Reading substitutions at a nanobody interface with a ribbon-helix-helix protein

Our target is a ribbon-helix-helix domain-containing protein from Alphaproteobacteria, possibly a single domain of a longer chain. The site spans a helical face, an adjoining loop and part of the strand region, and the binder is a nanobody of 121 residues.

Target sequence: MEKRSITISKHKTSVSLEPEYWDIIDNISIEKGLSISGVIELIDKEKNGNNLASEIRVYALNYLIKLSKKSLV

Starting nanobody: QWQLVESGGGLVQAGGSLRLSCTASGRISDVRPEGWYRQTAGNEREWVAFINRNGNLHYADSVKGRFTISRDNAKNTVYLQMNSLKPEDTAVYYCARLGRDPYTGEYGLYWGQGTPVTVSS

Predicted starting complex, target first:
């Protein structure tokens, strides 16, 4: 587990994820041109954030699914 | 602590090639995603390509097959080889790297100064 400091709506929190998930979030950060907090805030907008780590893992999974489908176009 | 410096921009005829370089001025202690953006006048920056910490390469659809990103860790340098250039590729090209702010501990993008590329028809 890797812990990172994250700011959401001006509130600091910490998020712990397996390093493999952080690798995906880092890639999304550079692809979208957002800070890590910016990516996580974007993810959290769709939900009230009760299980933020689970929301992030699901988002990362869906991102990889989308990438795998791009090879068919 | 470190800065990104782009070079290699210029004027080129359509169909030609350019190689952009982005060198970090300080020591890179860990491998992070690095990449290239471009911006035309009056528009937001658009993502072009990136290479992740594992060496996997990602490209925007508009440049696939024409541009190649690569990394030379010994020189702290990321390259963008641009082939088959089109007038639509005319932009200021920026490199970016994910980095950690030592004061906040948060990760964000660090940008170079930009290098202009003009592709004439």
């Amino acid at each position: 587990m890797e812990k990172r400091s994250i700011t959401i709506s001006k509130h600091k929190t910490s998020v712990s994820l397996e390093p493999e998930y952080w690798d995906i979030i880092d890639n999304i950060s550079i692809e979208k041109g957002l800070s890590i907090s910016g990516v996580i805030e974007l993810i959290d907008k769709e939900k009230n954030g009760n299980n933020l780590a689970s929301e992030i893992r699901v988002y990362a999974l869906n991102y990889l699914i989308k990438l795998s489908k791009k090879s068919l176009v | 602590q470190w800065q990104l410096v782009e070079s290699g921009g210029g004027l080129v005829q359509a169909g030609g090639s350019l190689r952009l370089s982005c060198t970090a001025s300080g020591r890179i202690s860990d491998v992070r995603p690095e990449g290239w953006y471009r911006q035309t006048a009056g528009n937001e920056r658009e993502w072009v390509a990136f290479i992740n910490r594992n060496g996997n390469l990602h490209y925007a659809d508009s440049v696939k097959g024409r541009f190649t990103i690569s990394r030379d860790n010994a020189k702290n340098t990321v390259y963008l080889q641009m082939n088959s250039l089109k007038p639509e590729d005319t932009a200021v090209y920026y490199c970016a790297r994910l980095g950690r702010d030592p004061y906040t501990g948060e990760y964000g993008l660090y940008w170079g100064q930009g290098t202009p590329v003009t592709v004439s028809s």

All structures and binding effects here are computed, and none has been measured. Numbering runs sequentially along each chain and follows no antibody scheme.

The target's helical face offers acidic Asp23, Asp26 and Glu31 beside polar Asn27 and hydrophobic Ile30. Its loop runs from Gly33 toward Ile36, and a strand contributes Glu2, Arg4 and Ser5. The nanobody meets this surface with its three binding loops, CDR1 to CDR3, and some framework residues. Each mutant is made from, and compared with, the best design so far, which we call the parent.

Where R32D is made, the binder's predicted affinity falls. In the parent, Arg32 of CDR1 forms a salt bridge with target Asp26, although it also lies near the positive charge of target Arg4. The mutant cannot be placed reliably on the target. We can infer that setting an acid against Asp26 costs more than relieving the repulsion from Arg4 returns.

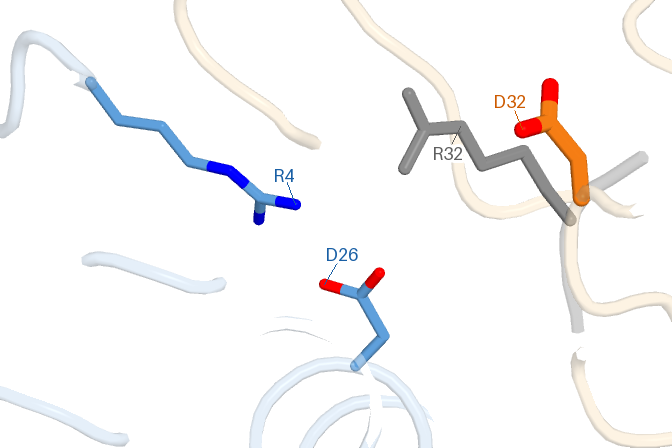
R32D beside target Arg4 and Asp26, with the old side chain in gray, the new one in orange and target residues in blue. Here and below, any dashes link polar atoms that lie close in one sampled model; the text counts only contacts that most of the models share.

Modelled binding with P33A improves. Pro33 of CDR1 rests against target Asp26 and Ile30, whereas alanine touches only Ile30. Binder Arg32 now packs against Asp26, while binder Tyr37 loses a hydrogen bond to the target's Gly33 backbone and binder Leu109 leaves Ile30. Removing the proline ring may let the neighboring arginine settle closer to its partner. This mutant becomes the parent.

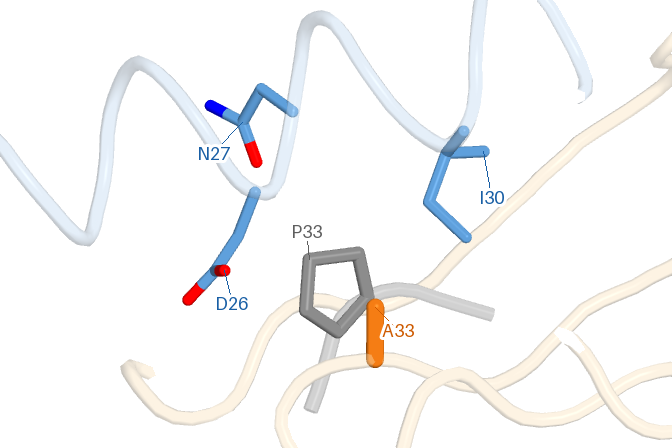
P33A with target Asp26, Asn27 and Ile30.

We try R32G+Y107K; binding drops sharply, per the model. In this parent, Arg32 pairs with target Glu2 and Asp26, and Tyr107 of CDR3 lies against target Arg4 and Ile36, sharing a backbone hydrogen bond with the latter. No dependable complex emerges. Glycine cannot form salt bridges and lysine would bring positive charge toward Arg4, so either substitution could be responsible.

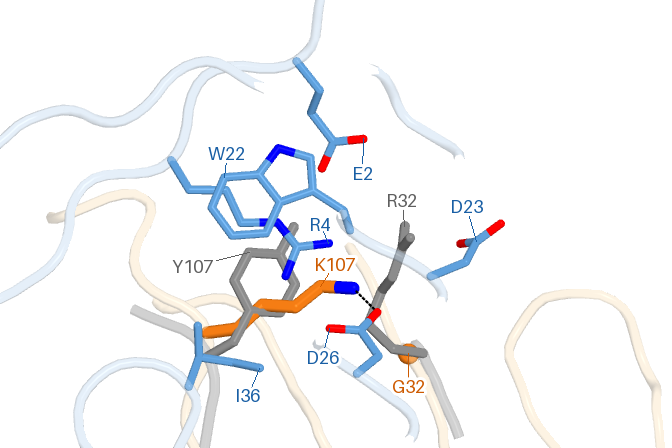
R32G+Y107K among target Glu2, Arg4, Trp22, Asp23, Asp26 and Ile36.

Where F50K is made, computed affinity falls steeply. Phe50 of CDR2 covers target Asn27, Ile30 and Glu31. Lysine looks well connected, still touching Ile30 while adding a hydrogen bond to Asn27 and a salt bridge to Glu31. However, CDR3 loses hydrogen bonds to target Ile36 and Ser37. Burying a charge means stripping away its water, and the new polar contacts probably fail to repay that cost.

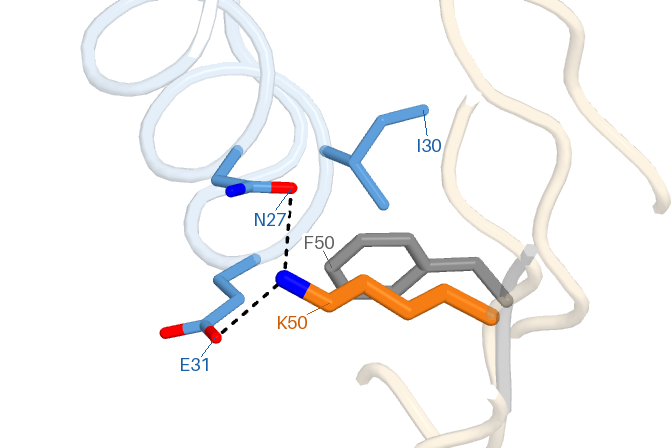
F50K facing target Asn27, Ile30 and Glu31.

Predicted binding with L98W+T104Q worsens greatly. Both positions lie in CDR3, where Leu98 fits against target Asp26 and Ile36 and Thr104 only grazes target Lys12. The mutant has no trustworthy bound structure. Crowding by the much larger tryptophan is a reasonable guess, but we cannot separate its effect from that of the glutamine.

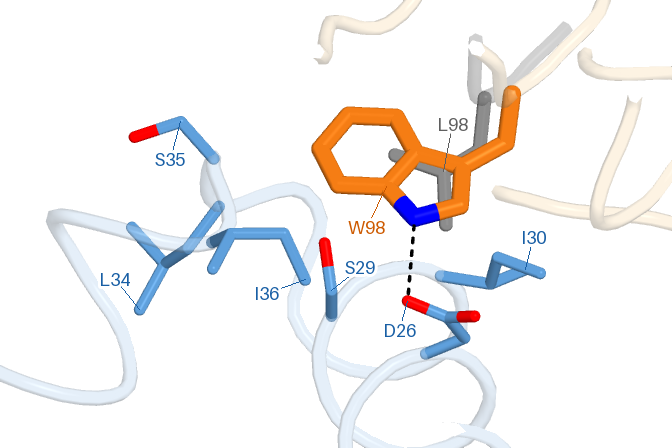
L98W amid target Asp26, Ser29, Ile30 and Leu34 through Ile36.

We try Y107F+G108Y; binding holds about steady, per the model. Binder Phe107 keeps the packing against target Arg4 and Ile36, suggesting that the ring matters more than the hydroxyl. Binder Tyr108, like the glycine before it, hardly reaches target Ser35. Hydrogen bonds to target Ile36 and Ser37 disappear, perhaps offset by a new one from the binder's Leu109 backbone to Ser35. The parent stays.

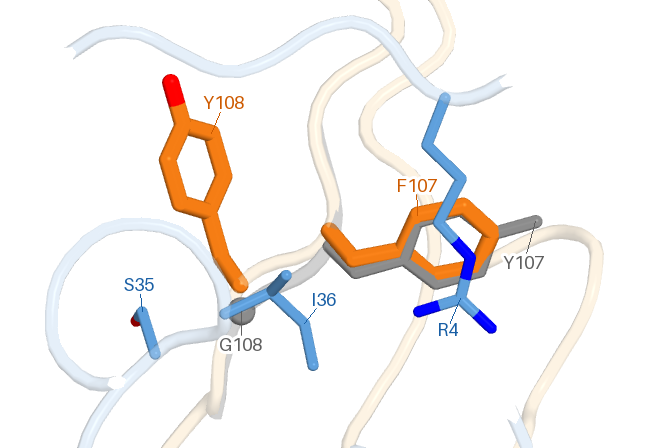
Y107F+G108Y near target Arg4, Ser35 and Ile36.

Where N54Y is made, expected affinity declines. Asn54 of CDR2 hydrogen-bonds to target Asp23, and tyrosine keeps such a bond while adding packing. Elsewhere, though, binder Phe50 parts from target Asn27, and binder Tyr107 loses its backbone bond to target Ile36. The larger ring may gain its local contact by shifting the rest of the interface.

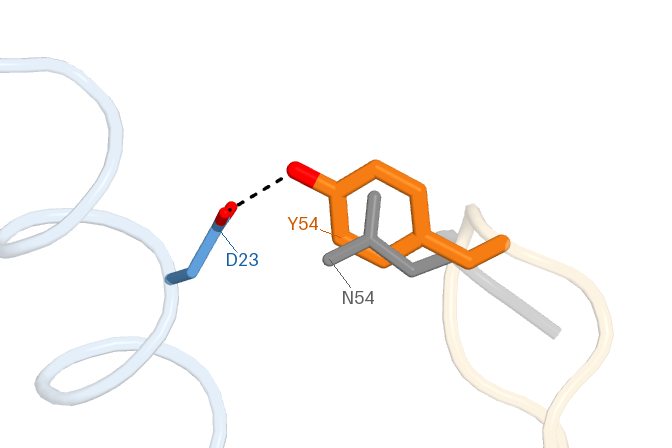
N54Y next to target Asp23.

Computed binding with L98N worsens. The binder's leucine packs against target Asp26 and Ile36; asparagine instead hydrogen-bonds to the Asp26 backbone and to target Ser29. Binder Tyr37 gains hydrogen bonds to the target backbone but stops packing against target Ile30, and binder Tyr107 again loses its backbone bond. Since leucine and asparagine are similar in size, the position appears to need hydrophobic character.

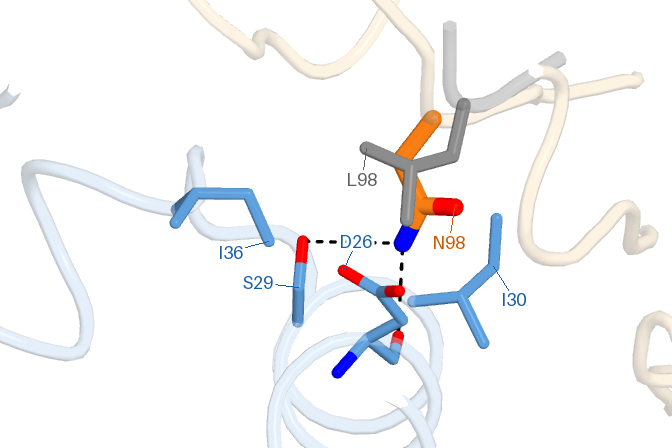
L98N with target Asp26, Ser29, Ile30 and Ile36.

We try L98N+G108F; binding drops, per the model. Binder Asn98 again trades leucine's packing for a hydrogen bond to the target's Asp26 backbone. Binder Gly108 skims target Ser35, and the phenylalanine replacing it finds no lasting partner. The outcome resembles that of L98N alone, so the extra ring seems to offer no rescue.

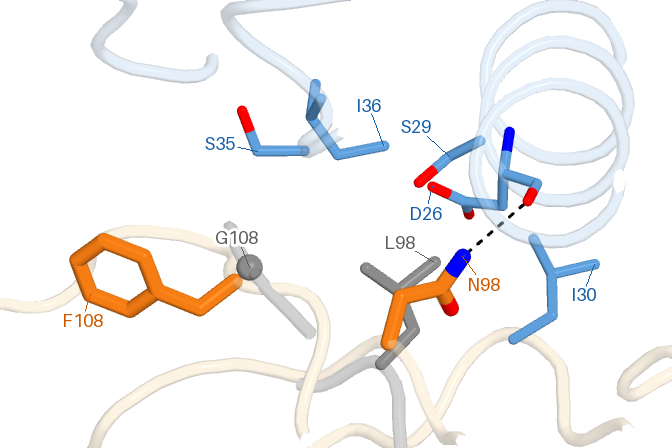
L98N+G108F around target Asp26, Ser29, Ile30, Ser35 and Ile36.

Where F50H+H58Y is made, predicted affinity climbs. Both CDR2 positions face target Asn27. His50 hydrogen-bonds to it and keeps contact with target Ile30, giving up phenylalanine's packing against Asn27 and Glu31. Tyr58 both packs against and hydrogen-bonds to Asn27, which His58 scarcely reaches. Binder Leu98 and Leu109 also gain contact with target Ser29 and Ile30, respectively. Better pairing of the Asn27 amide may explain the gain, though neither substitution is tested alone. Both pass into the new parent.

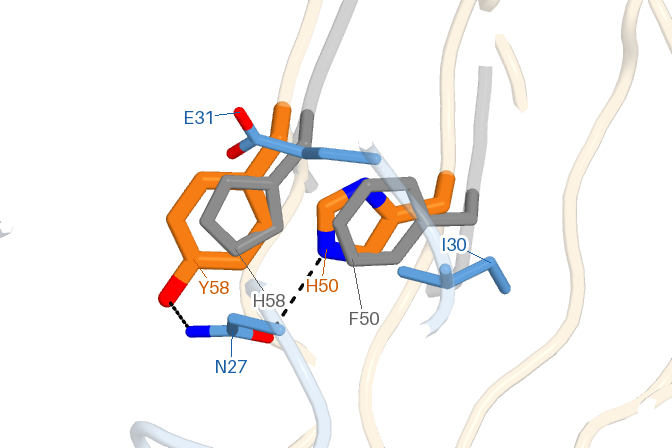
F50H+H58Y opposite target Asn27, Ile30 and Glu31.

Modelled binding with R32G+T104S worsens markedly. Binder Gly32 retains only a faint contact with target Asp26, without arginine's salt bridge or packing, and Ser104 loses threonine's marginal touch on target Ser5. Binder Arg53 finds a salt bridge with target Glu2 but also approaches target Arg4, while binder Glu106 stops packing against the strand. Losing the arginine is the likelier cause, given the result for R32D.

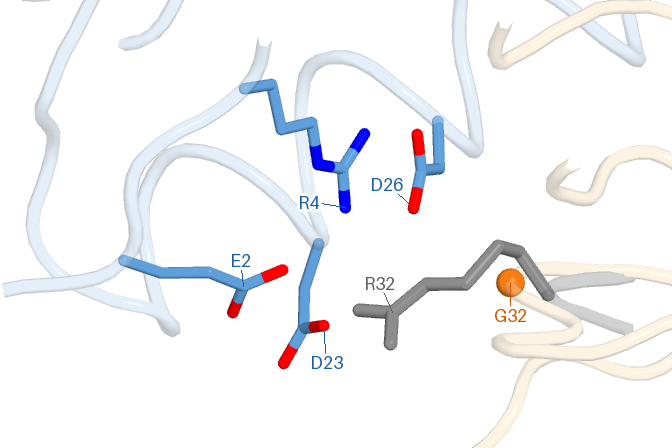
R32G near target Glu2, Arg4, Asp23 and Asp26.

We try L98F+Y107V; binding drops steeply, per the model. The parent's Leu98 and Tyr107 both touch target Ile36, and the mutant yields no reliable arrangement to compare. Both replacements are hydrophobic, so shape is the probable issue: phenylalanine may crowd its site, and valine may be too short to span target Arg4 and Ile36.

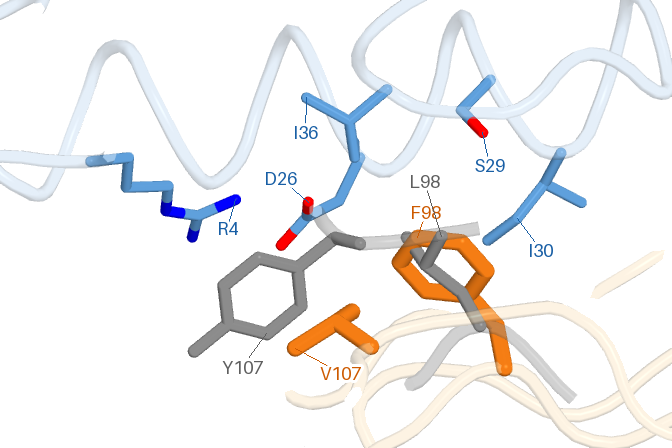
L98F+Y107V with target Arg4, Asp26, Ser29, Ile30 and Ile36.

Where L98Y+Y107K is made, computed affinity plunges. The same two CDR3 contacts with target Ile36 are altered, and again the binder's placement is uncertain. Tyrosine adds bulk and a hydroxyl where leucine fits among target Asp26, Ser29 and Ile36, and lysine could repel target Arg4. Either or both may contribute.

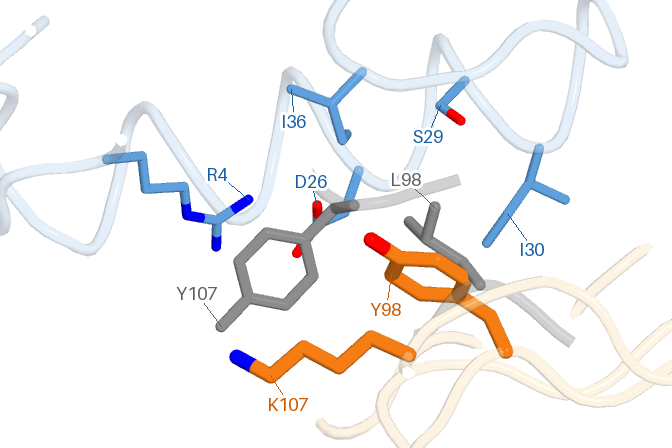
L98Y+Y107K with target Arg4, Asp26, Ser29, Ile30 and Ile36.

Expected binding with R32Y+G35N worsens severely. Within CDR1, tyrosine cannot reproduce the salt bridge from Arg32 to target Asp26, and asparagine adds a side chain where Gly35 just brushes target Ile30. Lost charge pairing and crowding are both plausible, but there is no convincing bound structure in which to check them.

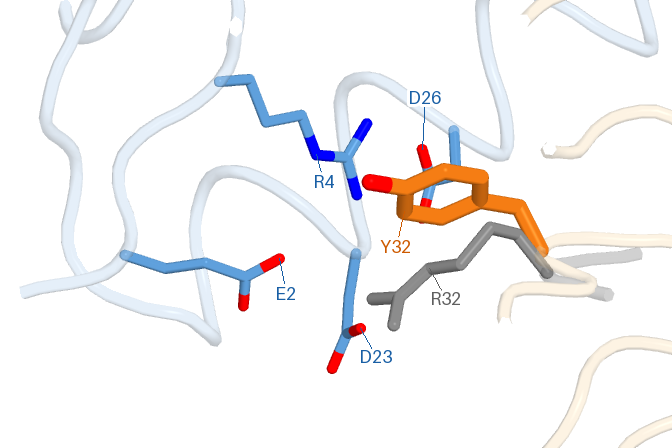
R32Y laid onto the parent's pose, with target Glu2, Arg4, Asp23 and Asp26.

We try H50F+G108P; binding rises, per the model. The binder's restored Phe50 packs against target Asn27 and Ile30, giving up histidine's hydrogen bond, while Pro108 touches target Ser35 as lightly as glycine does. Binder Asn54 gains a hydrogen bond to target Asp23 and binder Tyr37 meets target Gly33, but binder Tyr58, Leu98 and Leu109 each lose some packing. These exchanges do not clearly explain the gain; proline may help by stiffening CDR3. This mutant becomes the parent.

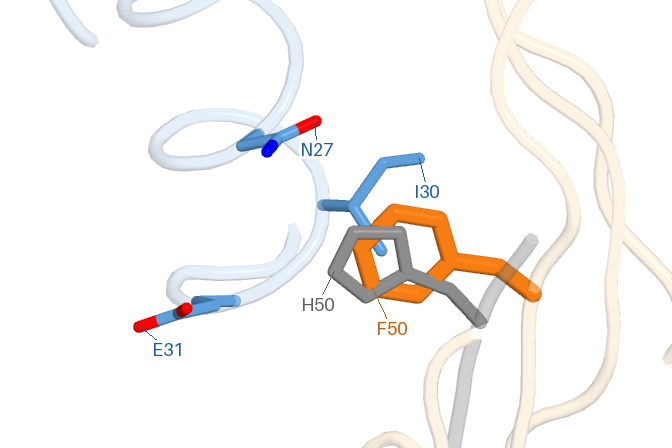
H50F facing target Asn27, Ile30 and Glu31.

Where S29P+T104S is made, predicted affinity is roughly preserved. Neither serine nor proline at position 29 of CDR1 keeps contact with the target, and binder position 104 only skims target Ser5 with either side chain. Both positions seem peripheral, and the parent is retained.

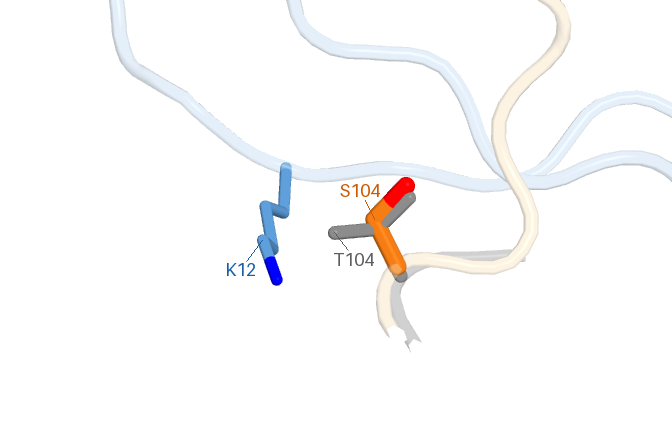
T104S with target Lys12.

The best design overall therefore carries P33A+H58Y+G108P, with binder position 50 back at phenylalanine. It is predicted to bind far better than the start, and its interface is modelled with confidence.

Final nanobody: QWQLVESGGGLVQAGGSLRLSCTASGRISDVRAEGWYRQTAGNEREWVAFINRNGNLYYADSVKGRFTISRDNAKNTVYLQMNSLKPEDTAVYYCARLGRDPYTGEYPLYWGQGTPVTVSS

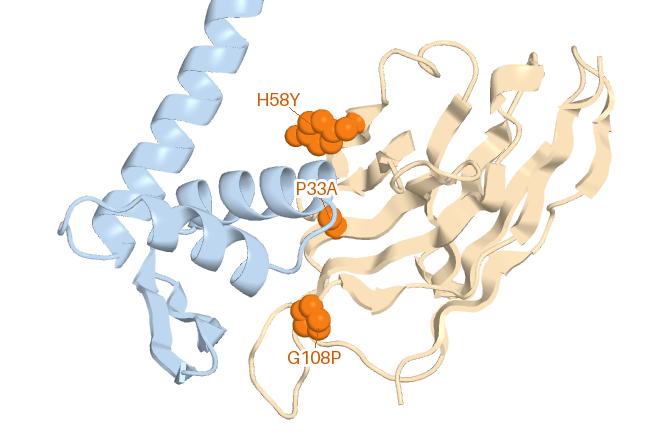
The whole final complex, with the target in pale blue, the binder in pale orange and the side chains of P33A+H58Y+G108P as orange spheres.

What does this target want from a binder? Along the helical face, the predictions favor arginine at binder position 32, pairing with target Asp23 and Asp26, and a small alanine beside it against target Ile30. In CDR2 they favor an uncharged ring at 50, a tyrosine at 58 that reaches target Asn27, and a compact asparagine at 54, which joins binder Arg53 at target Asp23. Around target Ile36 they favor leucine at binder position 98 and an aromatic ring at 107, followed by proline, although the benefits of Pro108 and Tyr58 are seen only in combinations. Binder Tyr37, Trp47, Glu106 and Leu109 complete the interface but, like Arg53, are never varied.

The predictions disfavor replacing binder Arg32, or placing lysine at 50, tyrosine at 54 or asparagine at 98. They also disfavor every combination that enlarges Leu98 to an aromatic residue or removes the ring at 107. A new polar contact is no guarantee of better predicted binding here, and the favored designs keep their charge pairing with the acidic helix together with well-fitted hydrophobic cover over target Ile30 and Ile36.